Scientist: We're starting from a nanobody modelled against the small ribosomal subunit protein bS6 from Erysipelotrichaceae. Residues are numbered straight along each chain, not by an antibody scheme.

Target, bS6: MNKYELMYIVNVNLDDAETAETIERMHAILTDNGATIDKVDEWGLREFAYEINFQKQGYYVVTTFTSGPEAVSEFRRLARINKRLVRHMIVRLDREN

Starting nanobody: EVQLVESGGGLVQPGGSLRLSCAASGRTSRFGIMGWYRQAPGKGRELVAGILTAMDITGYADSVKGRFTISRDNAKNTLYLQMNSLRPEDTAVYYCAFSDGATVSNNEESFKYWGQGTLVTVSS

Backbone model:
């Protein structure tokens, strides 16, 4: 079991209900494959444009979870084909000091 | 604690190039925003470029767009700013800054960690 930090970006063109449904579905992929959700930080709508032009808008979610490799693999597979996600990234955390 | 140390500043002629480096130590593999600010003599700080860590999503101020490129080397835990086509108005002290994921924004108050700065002078 390893600790992971996930960021994913939900398409800004979704309404609130669609966004909530997408978040629930993405986290269910993790829990259905043996993950424990440790923390969910919804950063929400982000646009870094008024001082600098970031290239991507979206609804940003950061999730910390603990799992074996199956949950990570399944999340990556499903996230890659999910048209509601702009981007995702999973980083394995080092041991906390 | 994250610690940031800038280097690479110097004197350069207009039209020239410099590459700034920001060596980070501590836990910088988490999601957040790193940015380069600059402060010209007698002026306030301005954000010139930012990057969402680990995702390589970048943004630039209009004044530097097309001339500056921000990047990060995760293996070396180092942030870079490649500055091309430098102009006298780019003369400033350049600061590296970091905001952890809990309070991400590109607002100056959201950056918790700052380097001491490196001077860039663009003059003939």
């Amino acid at each position: 079991m390893n600790k992971y930090e996930l960021m994913y970006i939900v398409n800004v063109n979704l309404d609130d209900a669609e966004t909530a449904e997408t978040i629930e579905r993405m986290h269910a992929i993790l829990t259905d494959n043996g993950a424990t959700i440790d923390k969910v930080d919804e950063w929400g709508l982000r646009e870094f444009a008024y001082e600098i032009n970031f290239q991507k808008q979206g609804y940003y979610v950061v999730t910390t979870f603990t799992s074996g490799p199956e949950a990570v693999s399944e999340f990556r597979r499903l996230a890659r084909i999910n048209k509601r996600l702009v981007r995702h990234m999973i980083v394995r955390l080092d041991r906390e000091n | 604690e994250v610690q940031l140390v800038e280097s690479g500043g110097g004197l350069v002629q207009p039209g020239g190039s410099l590459r700034l480096s920001c060596a980070a130590s501590g836990r910088t593999s988490r999601f957040g925003i790193m940015g380069w600010y600059r402060q010209a003599p007698g002026k306030g700080r301005e954000l010139v470029a930012g990057i969402l860590t680990a995702m390589d999503i970048t943004g630039y101020a209009d004044s530097v767009k097309g001339r500056f490129t921000i990047s990060r080397d995760n293996a070396k835990n180092t942030l870079y700013l490649q500055m091309n086509s430098l102009r006298p108005e780019d003369t400033a002290v350049y600061y590296c800054a970091f905001s952890d994921g809990a309070t991400v924004s590109n607002n100056e108050e959201s950056f918790k960690y700052w380097g001491q700065g490196t001077l860039v002078t663009v003059s003939s």

How does it sit?

Colleague: Mostly on a greasy patch of strands. In CDR1, F31 packs against the target's E5, L6, M7, W43, M89 and V91. In CDR2, M55 covers M7, I9, R87, H88 and M89, and its backbone hydrogen-bonds to R87. L52 rests on Y60 and I57 on K56. CDR3 lies near W43, R46 and F48. Keep in mind that the poses are modelled, and every effect on binding we discuss comes from a computed interface score, not an experiment.

Scientist: First mutant: I51R/S105E. I51 lightly contacts the target's F54, and S105 sits near R46 and F48. Is predicted binding gained or reduced?

Colleague: Reduced, so the start remains the current lead. The model can't place either new side chain reliably. Putting a long, charged arginine beside F54 may be costly, but the two changes came together, so neither can be blamed.

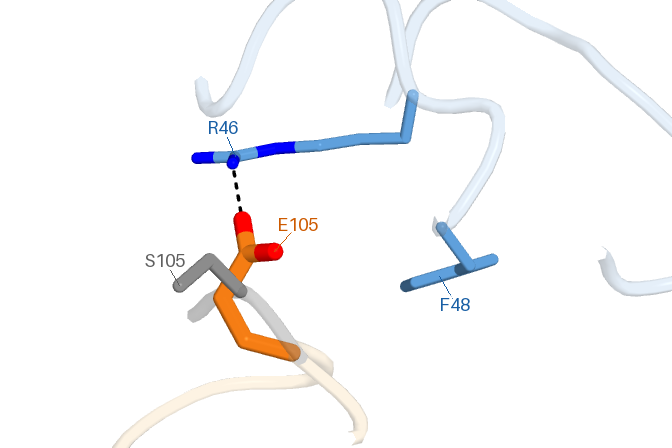
Close-up of S105E near the target's R46 and F48, with the old side chain gray, the new one orange and the target's residues blue. Dashes in these pictures mark polar contacts in a single prediction; a bond that most other predictions lack is treated as absent in the text.

Scientist: Next, V104L in CDR3. V104 packs on the target's W43, and its backbone hydrogen-bonds to R46. Does the change do anything to predicted binding at all?

Colleague: Yes, it weakens it, and the current lead stays. There is no dependable pose for L104. Leucine is just as greasy as valine but larger, so a tight fit here is a plausible reason.

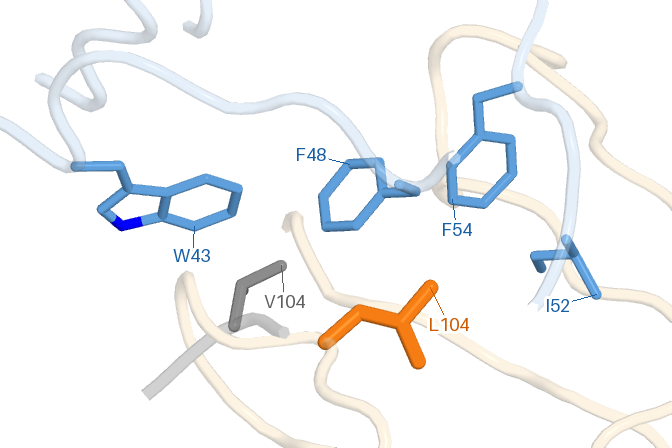
Close-up of V104L, laid onto the earlier design's pose, with the target's W43, F48, I52 and F54.

Scientist: Now F31N/G59F. F31 has that broad contact around E5, M7 and W43, while G59 only brushes the target's I52, N53 and F54. Stronger binder, weaker binder, or no change?

Colleague: Weaker binder, by prediction, and the lead is unchanged. Neither new residue is placed with confidence. Asparagine is small and polar, a poor substitute for an aromatic ring on a greasy patch, though G59F may contribute too.

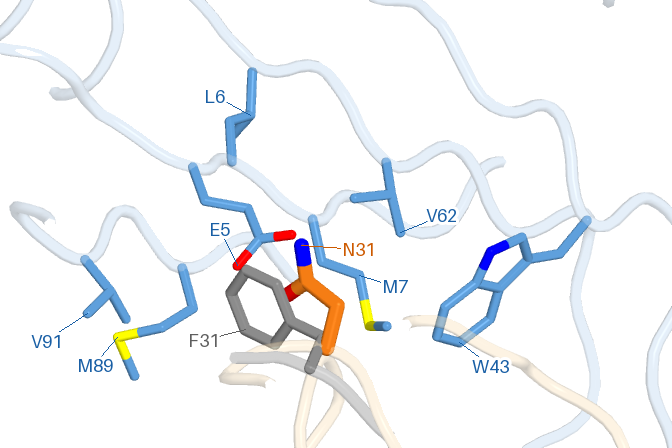
Close-up of F31N, laid onto the earlier design's pose, with the target's E5, L6, M7, W43, V62, M89 and V91.

Scientist: M55V/G101M, then. M55 spans the target's M7 to M89 region and has the backbone bond to R87; G101's backbone hydrogen-bonds to W43. Does this mutant strengthen or weaken the modelled complex?

Colleague: It weakens it, so we stay with the start. The new contacts can't be read from the model. Valine is shorter than methionine and probably covers less of that surface, but the bulk added at G101 is an equally open explanation.

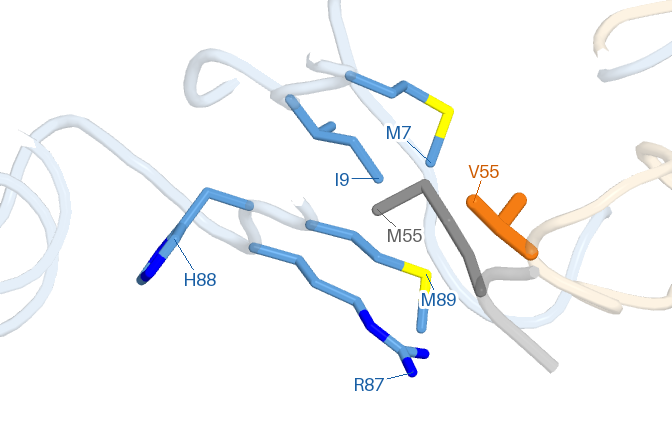
Close-up of M55V with the target's M7, I9, R87, H88 and M89.

Scientist: S29R/V104P. S29 has no steady contact with the target, and V104 has the W43 packing and R46 bond we mentioned. Is predicted binding gained or reduced?

Colleague: Gained, and this mutant becomes the current lead. R29 forms a salt bridge with the target's E5, though K39's like charge is close. P104 touches W43 and L45 only lightly. Elsewhere, F31's backbone now hydrogen-bonds to E5, and I33 packs on W43. The new charge pairing likely helps, but the proline's share is unknown.

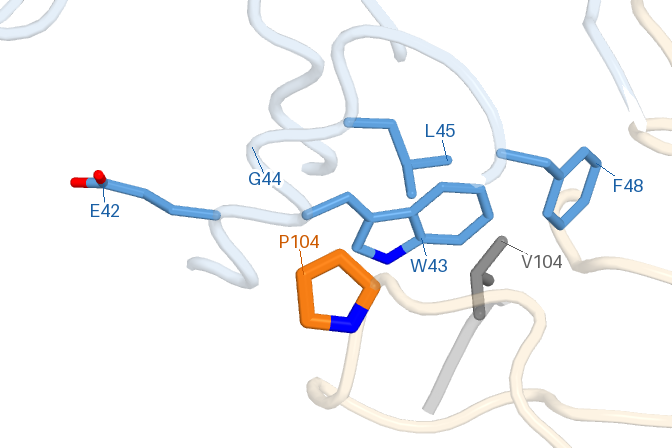
Close-up of V104P with the target's E42, W43, G44, L45 and F48.

Scientist: On that lead, F31Y/L52Y. F31 now also reaches the target's V62, and L52 packs on M7, W43, F54 and Y60. Does the pair do anything to predicted binding?

Colleague: Yes, it weakens it, and by a lot. The S29R/V104P design stays in front. Neither tyrosine has a trustworthy pose. Each change puts a polar hydroxyl into a largely greasy contact, which may be the trouble, but the pair can't be split.

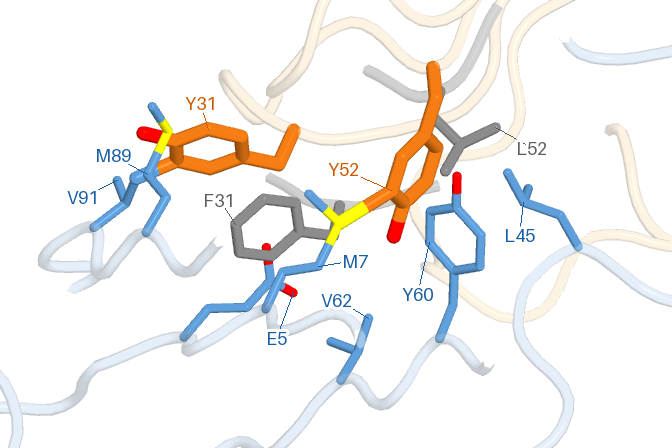
Close-up of F31Y and L52Y with the target's E5, M7, L45, Y60, V62, M89 and V91.

Scientist: F31E/T58V next. F31 is as before, and T58 pairs backbone to backbone with the target's Q55. Which bin: stronger, weaker, or no change?

Colleague: Weaker binder, again with a large predicted loss, so the lead holds. Neither replacement is confidently placed. A negative glutamate close to the target's E5 should be repelled, and the ring is gone as well. T58V's part remains unknown.

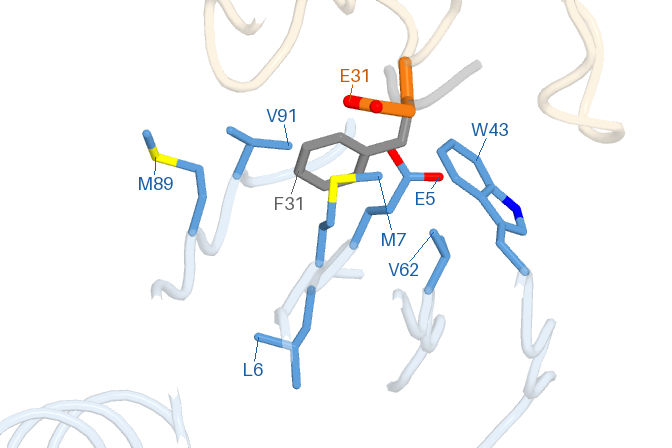
Close-up of F31E with the target's E5, L6, M7, W43, V62, M89 and V91.

Scientist: R30N/G59E. R30's backbone hydrogen-bonds to the target's E5 and its side chain packs on V91 and L93; G59 lies lightly by I52, N53 and F54. Does this strengthen or weaken the predicted complex?

Colleague: It does neither, so the lead isn't replaced. N30 keeps the backbone bond, adds a side-chain hydrogen bond to E5 and still packs on V91. E59 packs on A49. The whole pose shifts: L52 and I57 gain F48, while F31 loses its backbone bond to E5, L47 loses I52 and I57 loses F54. Gains and losses may simply cancel.

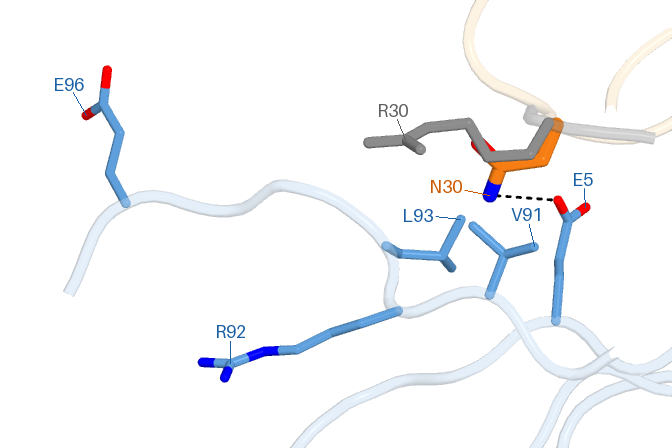
Close-up of R30N with the target's E5, V91, R92, L93 and E96.

Scientist: A single change in CDR3: N106W. N106 only grazes the target's F48, A49 and I52. Is predicted binding gained or reduced?

Colleague: Gained, and it's the new current lead. W106 packs on F48, I52 and F54, and its side chain hydrogen-bonds to the backbone of F48. The binder's D62 also picks up a hydrogen bond to N53. A large aromatic probably suits this greasy area better than a small polar residue.

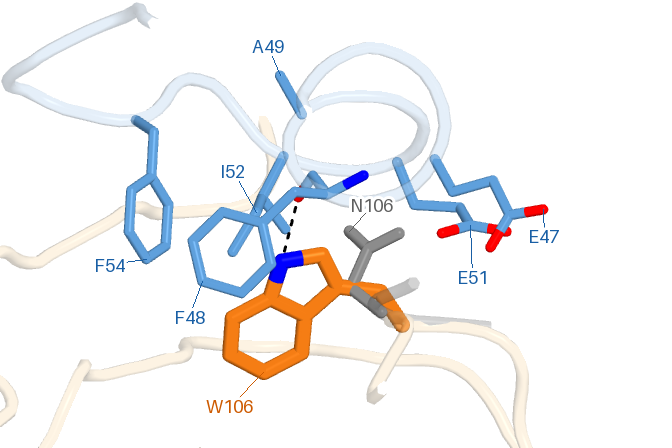
Close-up of N106W with the target's E47, F48, A49, E51, I52 and F54.

Scientist: With W106 in place, F31Y/I57L. F31 holds its usual patch, and I57 packs on the target's F54 and K56. Does that do anything to predicted binding?

Colleague: Yes, it weakens it severely, and the N106W design remains the lead. The model is unsure of both new residues. I57L is a mild swap in greasiness, so the tyrosine's hydroxyl is the likelier problem, but that isn't isolated.

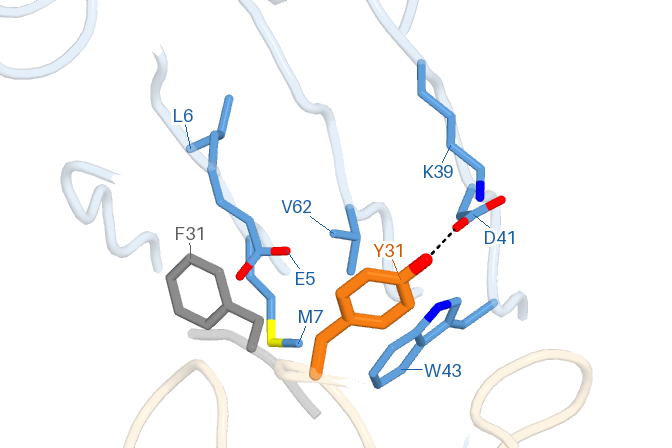
Close-up of F31Y with the target's E5, L6, M7, K39, D41, W43 and V62.

Scientist: R29V/R30P. R29 now has salt bridges to both E5 and D41 of the target, with K39 still close; R30 has its backbone bond to E5 and packs on V91. Sort it.

Colleague: Weaker binder, as predicted, so the lead stands. V29 has no steady contact, while P30 packs on E5, V91 and L93. F31 also loses V62, and L52 loses F54. Losing R29's charge pairing is a reasonable cause, though P30 came with it.

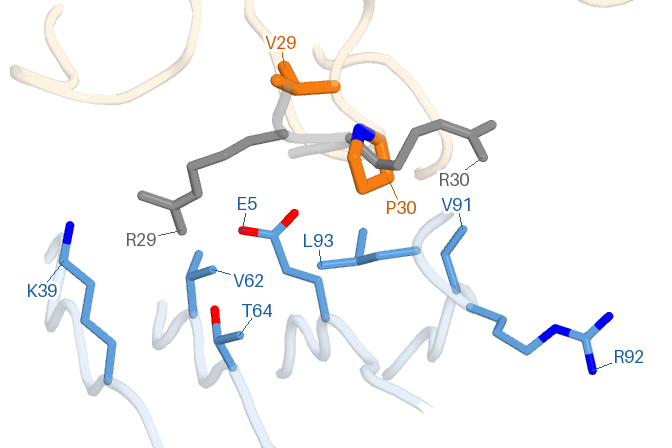
Close-up of R29V and R30P with the target's E5, K39, V62, T64, V91, R92 and L93.

Scientist: F31M alone, then, at that same broad contact. Does it strengthen or weaken the predicted complex?

Colleague: It weakens it, by a large margin, and the lead is kept. M31 retains the backbone bond to E5 and packs on E5, M7, M89 and V91, but misses L6, W43 and V62. R30 loses its backbone bond to E5, and L52 loses M7. Methionine is greasy too, so what's missing is probably the aromatic ring.

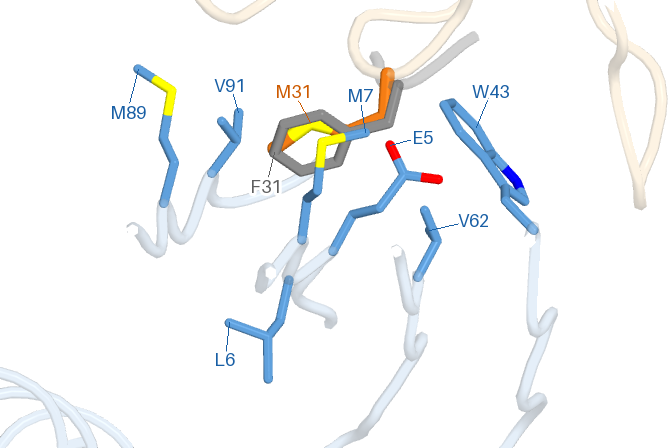
Close-up of F31M with the target's E5, L6, M7, W43, V62, M89 and V91.

Scientist: T28G. T28 is only loosely near the target's E96. Is predicted binding gained or reduced?

Colleague: Neither; it's about the same, so the lead doesn't change. G28 has no steady contact, and there was little there to lose.

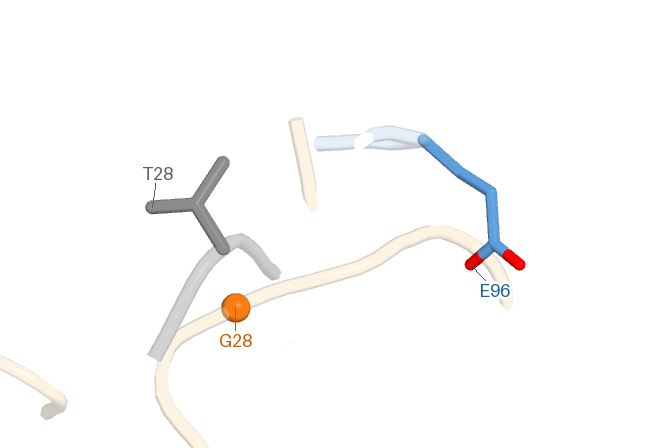
Close-up of T28G with the target's E96.

Scientist: F31Y/T58N. F31 is unchanged in the lead, and T58 now hydrogen-bonds to the target's Q55 through both backbone and side chain. Does this mutant do anything to predicted binding?

Colleague: Yes, it weakens it greatly, and the lead survives. Neither new residue has a reliable pose. The added hydroxyl at 31 is again a suspect, but disturbing the Q55 bonds could matter too.

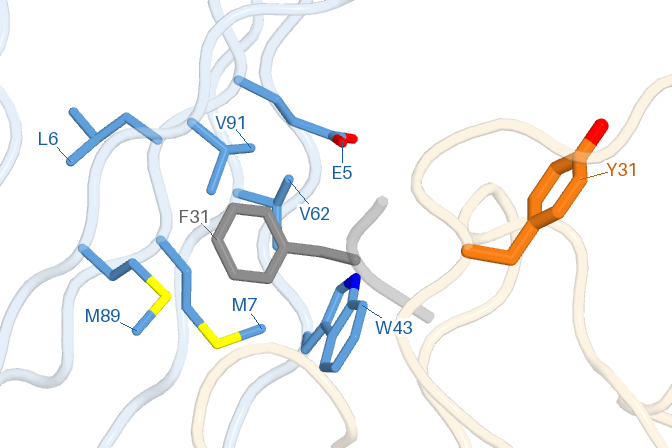
Close-up of F31Y, laid onto the earlier design's pose, with the target's E5, L6, M7, W43, V62, M89 and V91.

Scientist: T103V in CDR3, where T103 just grazes the target's E42. Which bin?

Colleague: No change, by prediction, and the lead stays. V103 lies lightly against D41, E42, W43 and E47. R29 loses its salt bridge to D41, and F31 loses V62. The contacts don't clearly explain why those losses cost nothing.

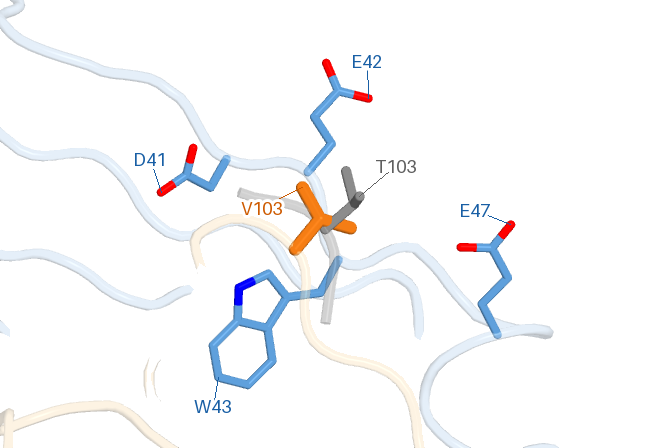
Close-up of T103V with the target's D41, E42, W43 and E47.

Scientist: R30V/I33L. R30 has the backbone bond to E5 and packs on V91; I33 packs on the target's W43 and F48. Does this strengthen or weaken the modelled complex?

Colleague: It strengthens it, and this mutant takes over as the current lead. V30 still packs on V91 but without the backbone bond. L33 keeps W43 and drops F48, and F31 no longer packs on V91. A greasy valine may suit V91 better than a charged arginine, though the gain belongs to the pair.

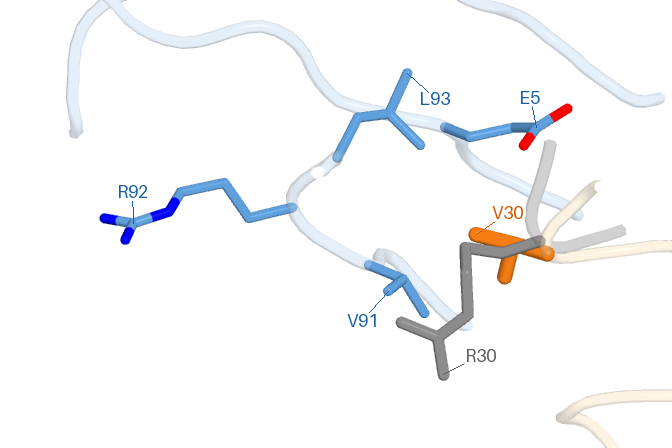
Close-up of R30V with the target's E5, V91, R92 and L93.

Scientist: Where does that leave the sequence?

Colleague: That last mutant is the overall best, predicted to be far better than the start, with moderate confidence in its interface. It carries S29R, R30V, I33L, V104P and N106W.

Final nanobody: EVQLVESGGGLVQPGGSLRLSCAASGRTRVFGLMGWYRQAPGKGRELVAGILTAMDITGYADSVKGRFTISRDNAKNTLYLQMNSLRPEDTAVYYCAFSDGATPSWNEESFKYWGQGTLVTVSS

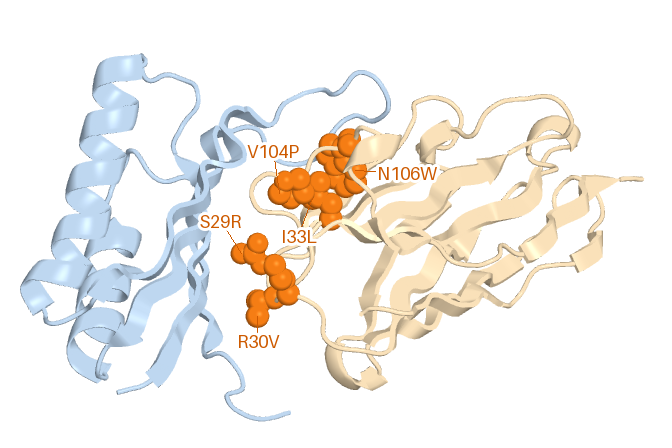
The whole final complex, with the target pale blue, the binder pale orange and the side chains that differ from the start as orange spheres.

Scientist: So what does this target want from a binder?

Colleague: The predictions favor a phenylalanine at 31, above all, set among E5, L6, M7, W43 and V62. Methionine alone costs a lot, and every mutant carrying asparagine, glutamate or tyrosine there also loses, though those had partners. Avoid charge, polarity or a missing ring at that spot.

At 106, they favor a large aromatic against I52 and F54; tryptophan's gain stands on its own. At 29, a positive charge facing E5 and D41 looks useful, but it was both added and removed alongside other changes. Position 30 is more forgiving: asparagine and valine both appear in mutants that hold or gain, while proline appears in one that loses. At 104, leucine alone hurts, and proline is acceptable within a winning pair.

Keep M55 on M7 and M89, L52 on the greasy patch and T58 on Q55. Changes at those three only ever failed in company, so that advice is cautious. Positions 28 and 103 look tolerant, and offer little to gain from the changes tried.